# Mutational analysis of a nanobody against a Rieske domain protein

The target was a Rieske domain-containing protein from Desulfobulbales.

Target sequence: MSTKFSRRSLLAWLGGLALALPLFRFIGFKVPRKPIYIEIHKSAPTNGVIVNSNFILFDKDDSCWALSRKCTHLGCKLNYLEEMDILECPCHQSKFNSTTGAVIEGPAKKPLQFYTVEKRDNDPLYVVTI

Starting nanobody, numbered sequentially along the chain: EVQLVESGGGLVQAGGSLRLSCVASGITSILQPLAWYRQPPGNERDWVATIFGRRKVYADSVKGRFTVSRDNAKNTLYLQMNSLEPEDTATYYCWDQTNGIWGQGTLVTVSS

Predicted complex (target, then binder):
Amino acid sequence: MSTKFSRRSLLAWLGGLALALPLFRFIGFKVPRKPIYIEIHKSAPTNGVIVNSNFILFDKDDSCWALSRKCTHLGCKLNYLEEMDILECPCHQSKFNSTTGAVIEGPAKKPLQFYTVEKRDNDPLYVVTI
Amino acid sequence: EVQLVESGGGLVQAGGSLRLSCVASGITSILQPLAWYRQPPGNERDWVATIFGRRKVYADSVKGRFTVSRDNAKNTLYLQMNSLEPEDTATYYCWDQTNGIWGQGTLVTVSS
């Protein structure tokens, strides 16, 4: 069923849209997220893992990355289980892939936030972009 | 702006093969992880595979049957699906993990 628009109604819609567009843009405006750089001033130990309060950094097989330690179920802080090479939530035992942050086992349903890591020859030895 | 467009879905018999493509615009680094997810009818999206640099990681349910790859010259992510089973029926999505961007999806139907 099509809706009839009179000329007056159409002009009112266009006028309202013109006034609303800046407001929607202003109200719904997403300020571009400025990247946060976290400097790591130490090298990874033999197991290639640096645990920070907010993330776990991996330096393995000529690759570096970091995953958020915040469980996507209820926000508990994740532990790295080296023997199984997974991240596990102590609250409800959600399990996450240590490379991708993908959910292996719930109750969590969403993957972990992934952070890129720059490995450097000189201090700071790693720069994590959040 | 990153945009992801999947293609290559369709109807295939069990045991058959299919290759999905995801063309990415605005992605310039092989260090950015790109992933495949799938959403079976009436279910949540499940992770399938991720490519991150030289690393390729797969869900247990697809290991040995699916292969993810990337052609950086074409800025295209591929999913080669072999030995398809009816349980693989789903809408397959490309995922840019760094930017949080999903593609529109491509439907794969595997008939018995």

All structures and binding outcomes described here were predicted by computation, not measured.

## The CDR loops around target F114

The first variant carried F52Y in CDR2, where the binder's phenylalanine lay against target W65 and F114. As a result of F52Y, predicted affinity fell, and the starting design remained the template, the best design so far. The variant could not be placed reliably on the target, perhaps because the added hydroxyl fitted poorly beside these aromatic residues.

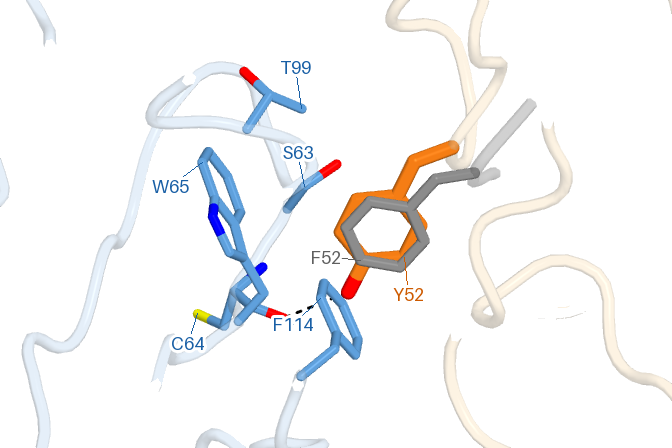
F52Y near target W65, T99 and F114, with the old side chain in gray, the new one in orange and target residues in blue. In every panel, a dashed line is a polar contact in that particular model; the discussion ignores those that don't recur across predictions.

P33A+T98N changed a CDR1 proline that rested on target F114 and a CDR3 threonine that had no stable contact. With P33A+T98N, predicted binding improved, and the variant became the template. A33 kept the contact with target F114, N98 hydrogen-bonded to the F114 backbone and, through its own backbone, to target Q113, and binder Y37 reached target P111. The gain could not be assigned to either mutation alone.

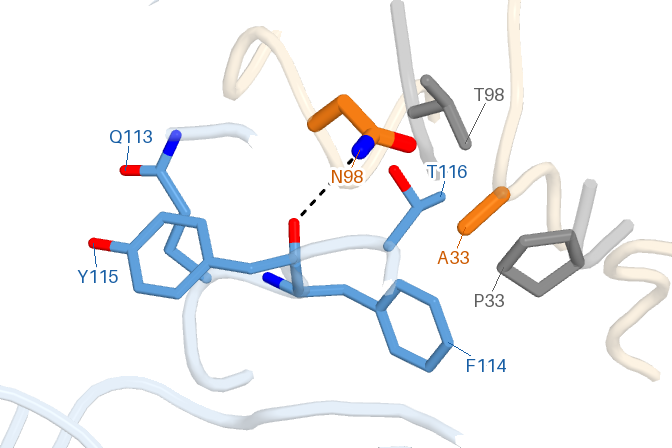
P33A+T98N beside target Q113, F114, Y115 and T116.

In T50S+Q97H, the original CDR2 threonine touched target T100, while the CDR3 glutamine lay against target F114 and hydrogen-bonded to the backbone of target T100 and L112. Modelled with the target, this variant seemed a far weaker binder and was discarded. No dependable complex emerged, so the lost methyl group, the rigid imidazole ring or both could have been responsible.

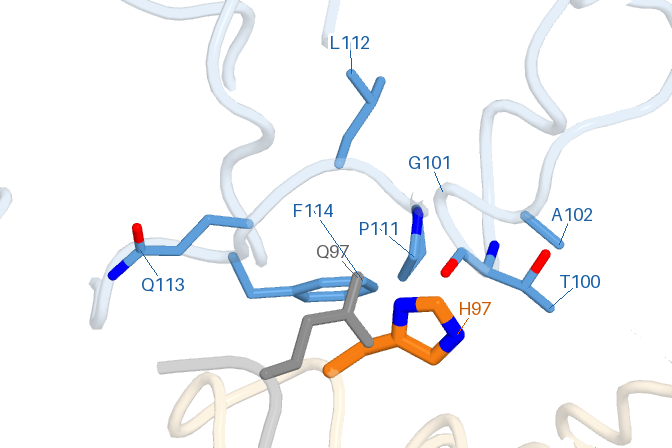
Q97H among target T100, L112 and F114.

G100N added a side chain to a CDR3 glycine that made no consistent contact. The model estimated that G100N diminished binding, and the template was kept. The variant's placement was uncertain, and the contacts offered no explanation.

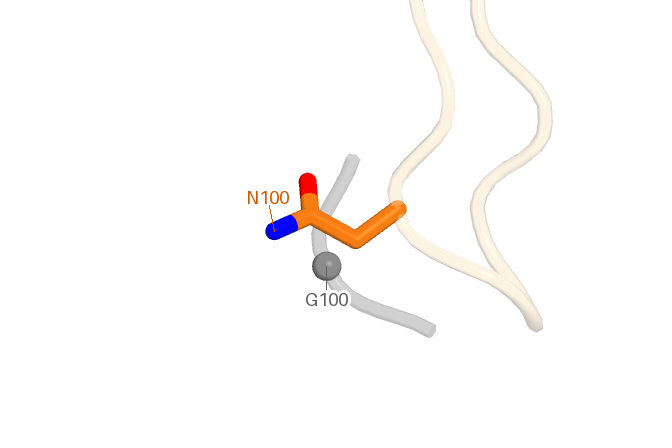
G100N, with no target residue near enough to be drawn.

Q97G removed the CDR3 side chain that leaned on target F114 and bonded to the backbone of target T100 and L112. Carrying Q97G, the binder was predicted to attach more firmly, and it became the template. G97 formed a backbone-to-backbone hydrogen bond with target F114, although binder F52 lost contact with that residue. Removing the side chain probably let the two main chains approach closely enough to pair.

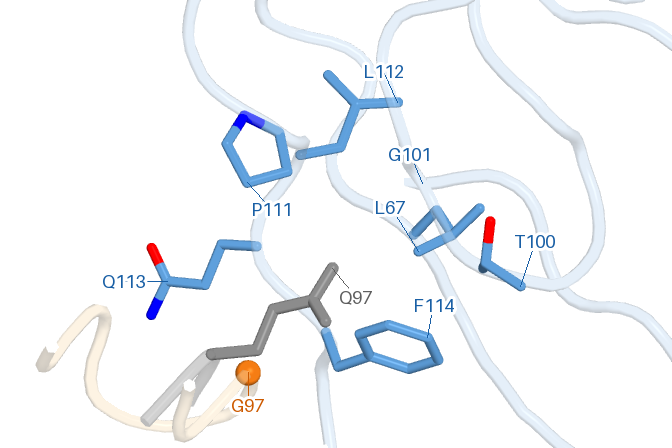
Q97G beside target T100, L112, Q113 and F114.

G97F placed an aromatic ring on the residue whose backbone now paired with target F114. Given G97F, the variant was expected to fall far short of the template, so glycine stayed. No convincing binding mode was found, consistent with a close backbone approach that left little room for a ring.

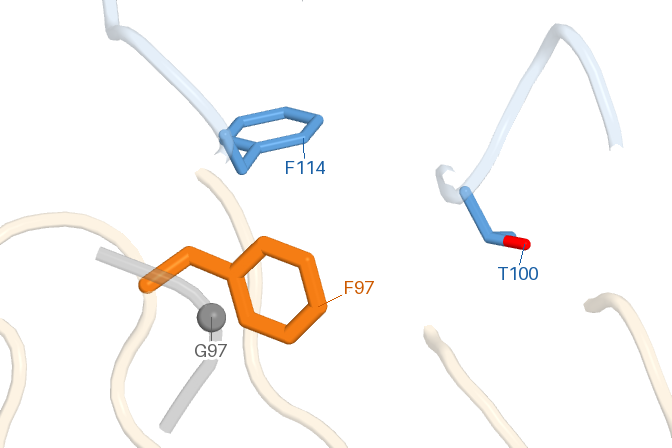
G97F with target T100 and F114.

## Contacts around target W65, T100 and P111

R55L+W95M replaced a CDR2 arginine that formed a salt bridge with target D61 and a CDR3 tryptophan that rested on target P111. As a result of the pair, much of the predicted affinity was lost, and neither mutation was kept. The complex was poorly defined. Loss of the charge, of the broad indole surface or of both may have contributed.

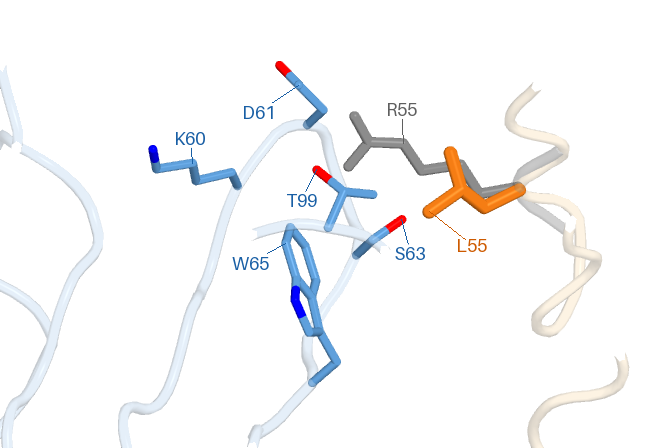
R55L, laid onto the earlier design's pose, near target D61, S63 and W65.

T50A shortened the CDR2 threonine that sat against target T100. With T50A, modelled binding weakened, and threonine was retained. A50 made no lasting contact, and its neighbours rearranged: binder V57 left target T100, F52 exchanged target W65 for T100 and F114, and R55 reached target S63. The branched threonine appeared to fill a space that alanine could not.

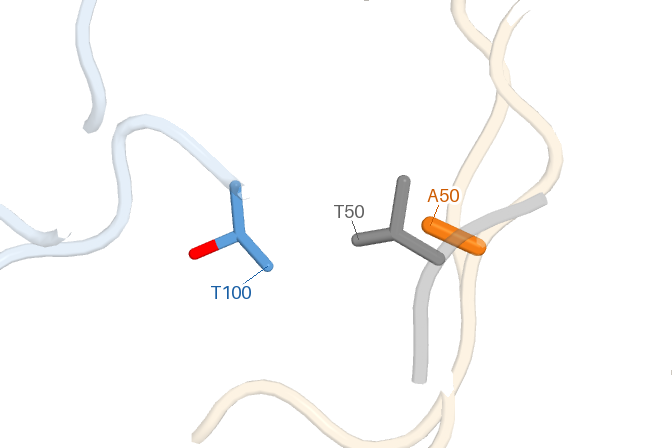
T50A next to target T100.

A33D introduced a charge at the CDR1 alanine touching target F114. The A33D variant appeared a much weaker binder when modelled with the target, and the template stood. It adopted no reliable orientation. In this template, a carboxylate beside the target's phenyl ring may have been too enclosed to remain hydrated.

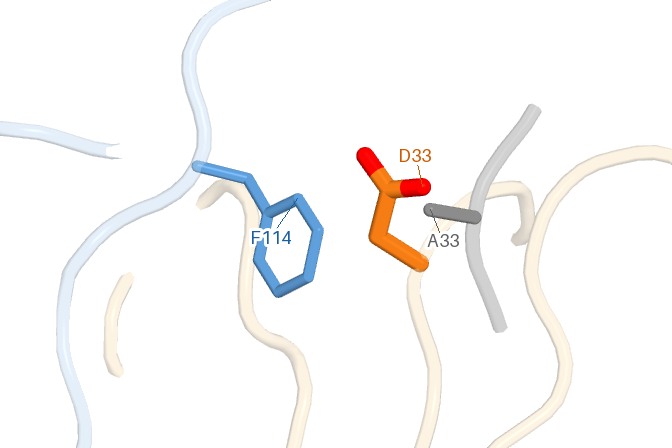
A33D next to target F114.

R55F exchanged the CDR2 arginine paired with target D61 for an uncharged ring. The model estimated that R55F reduced binding, so arginine was kept. F55 lay against target S63, a contact that apparently did not make up for the salt bridge or for arginine's flexible reach.

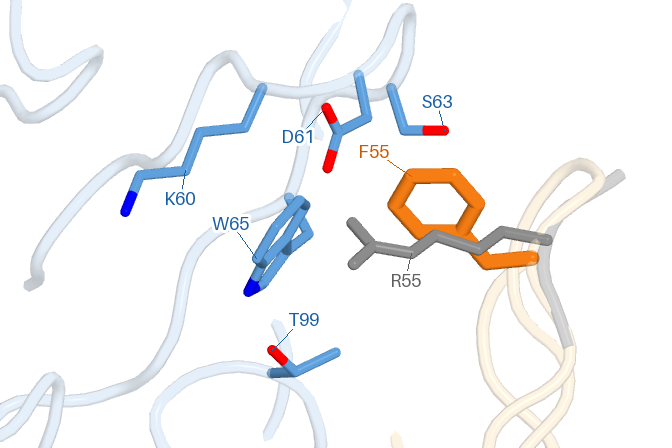
R55F near target D61, S63 and W65.

F52V reduced the CDR2 side chain that, in this template, contacted target W65 and T99. Carrying F52V, the binder was predicted to hold the target more firmly, and the variant became the template. V52 touched target W65 and F114, binder R55 settled against target S63 and W65, and binder Q32 hydrogen-bonded to the backbone of target V117. The smaller residue probably allowed the neighbouring loops to sit closer.

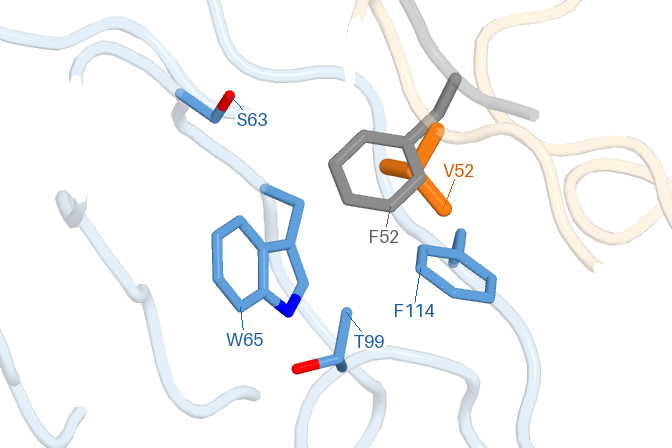
F52V among target S63, W65, T99 and F114.

W95I replaced the CDR3 tryptophan, which by then spanned target P111, L112 and F114. Given W95I, the variant was expected to bind less well than the template and was set aside. I95 found no steady partner, and binder W102 also lost target P111. Hydrophobicity alone seemed insufficient without the reach and flat face of the indole.

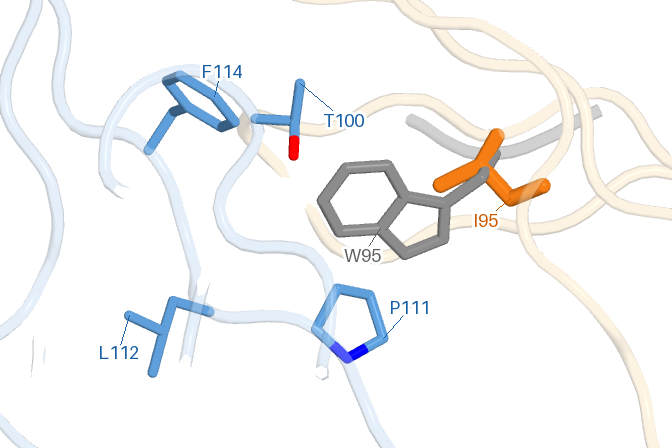
W95I beside target P111, L112 and F114.

T50K+R55V altered two CDR2 residues: the threonine on target T100, and the arginine that paired with target D61 and lay along S63 and W65. As a result of these mutations, computed affinity dropped sharply, and the template was unchanged. No trustworthy arrangement was obtained. Lysine may have crowded the threonine's site and valine could not have kept the salt bridge, but their effects were not separated.

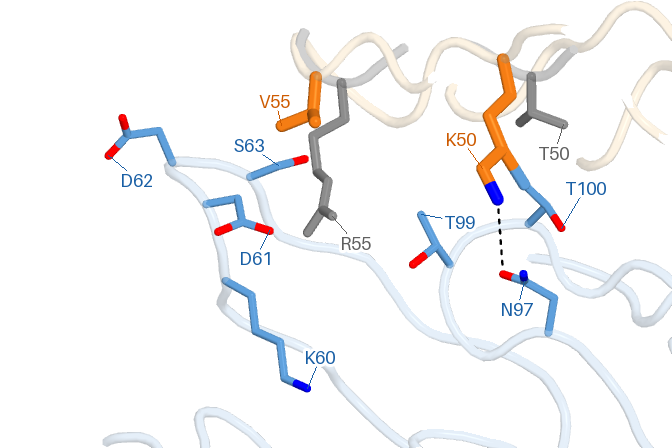
T50K+R55V near target D61, S63, T99 and T100.

## Target Q113 and the adjoining aromatic patch

N98T restored the original threonine at a CDR3 position whose backbone hydrogen-bonded to target Q113. With N98T, predicted binding held about steady, and the template kept asparagine. T98 made the same backbone bond, which suggested that the choice between these side chains mattered little in this setting.

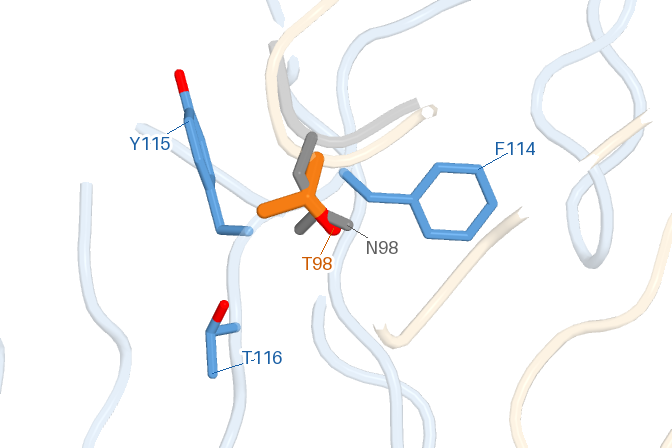
N98T beside target F114, Y115 and T116.

V52T swapped a methyl group for a hydroxyl in the CDR2 valine that bridged target W65 and F114. In the modelled complex, the V52T variant seemed a weaker binder, and valine stayed. T52 kept target W65 but lost F114. Because the two side chains are similar in shape, the added polarity was the likely cost in this template.

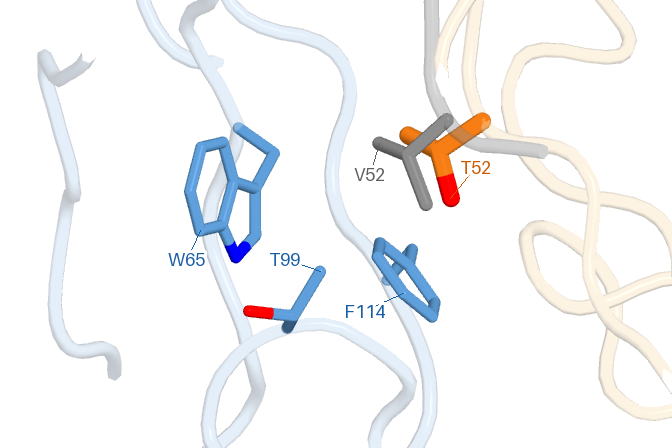
V52T with target W65, T99 and F114.

G100N was then tried again, on a template that had since acquired Q97G and F52V but whose CDR3 G100 still lacked a stable contact. The model estimated that G100N boosted binding, and the variant became the template. N100 rested against target Q113, while binder R55 lost its salt bridge with target D61. The intervening mutations may have positioned CDR3 so that a previously unfavourable asparagine could reach the target.

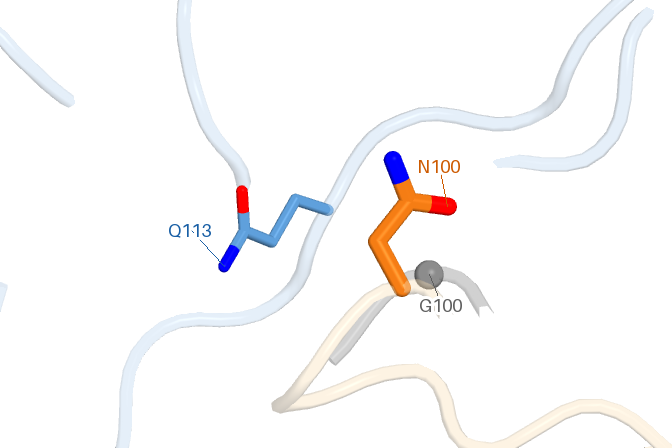
G100N next to target Q113.

T50K+R54Y changed the CDR2 threonine on target T100 and a nearby arginine that only grazed target D62. Carrying both, the binder was predicted to attach far less firmly, and neither was adopted. Its position on the target was unresolved. Both variants containing T50K had fared very poorly, which suggested that a long, charged residue fitted badly there, although T50K was never tested alone.

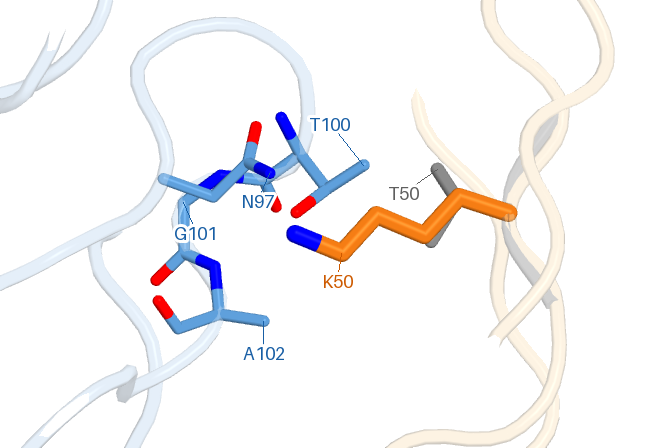
T50K, laid onto the earlier design's pose, near target N97, T100, G101 and A102.

A33D+V52S made polar both the CDR1 alanine on target F114 and the CDR2 valine on target W65 and F114. Given A33D+V52S, the variant was expected to roughly equal the template, which was retained. D33 lay against target F114, whereas S52 only brushed the two aromatic residues. Binder R55 gained contact with target T99 and a hydrogen bond to its backbone, and binder W95 reached target Q113. A small residue at position 52 may have left room for aspartate to stay hydrated, but the template had also changed since A33D was first tried, so the cause remained uncertain.

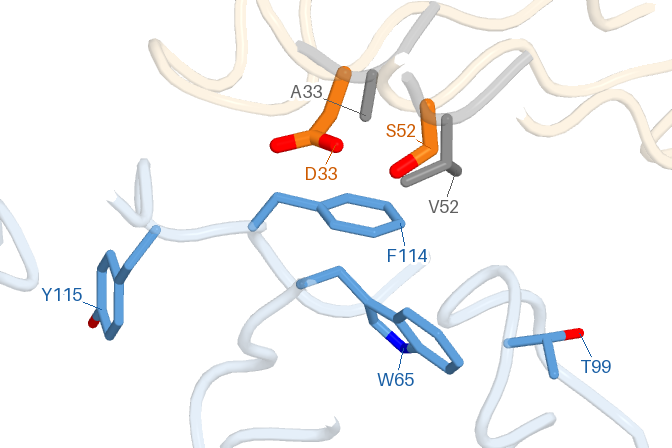
A33D+V52S among target W65, T99, F114 and Y115.

## The interface as a whole

The best design carried P33A+F52V+Q97G+T98N+G100N. It was predicted to bind far better than the starting nanobody, and its interface was modelled with confidence.

Final sequence: EVQLVESGGGLVQAGGSLRLSCVASGITSILQALAWYRQPPGNERDWVATIVGRRKVYADSVKGRFTVSRDNAKNTLYLQMNSLEPEDTATYYCWDGNNNIWGQGTLVTVSS

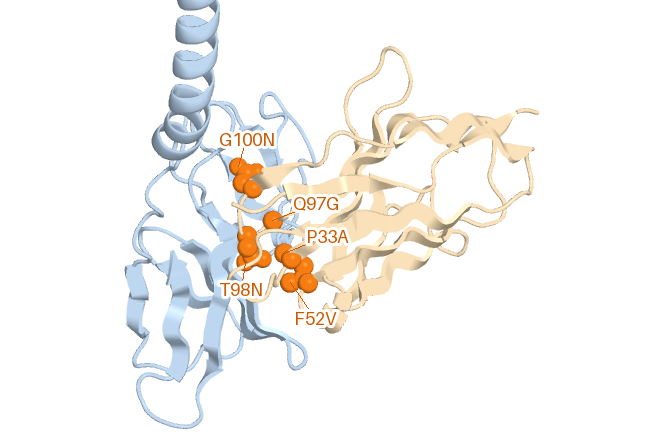
The whole final complex, with the target in pale blue, the binder in pale orange and the side chains that differ from the start as orange spheres.

The predictions favoured a binder whose CDR3 lay close along target residues P111 to T116. This called for glycine at position 97, pairing its backbone with target F114, and for a broad tryptophan at 95, covering target P111, L112 and F114. Position 98 bonded to target Q113 through its backbone and accepted asparagine or threonine. Asparagine at 100 helped only in the template that already carried Q97G and F52V.

Around target W65, T100 and F114, the models preferred compact side chains: alanine at binder position 33, threonine at 50 and valine at 52. Arginine was preferred at 55, where it lay along target S63 and W65 even without its salt bridge. Framework residues completed the interface but were never varied: Y37 and W102 met target P111, W47 met target T100 and A102, and E44 formed a salt bridge with target K109.

The predictions argued against a ring at binder position 97, a smaller residue at 95 and every replacement tried at 50 or 55. Polar substitutions at 33 or 52 were unfavourable singly and merely tolerated as the one pair tested, so a mutation near target F114 was best reassessed whenever its neighbours changed.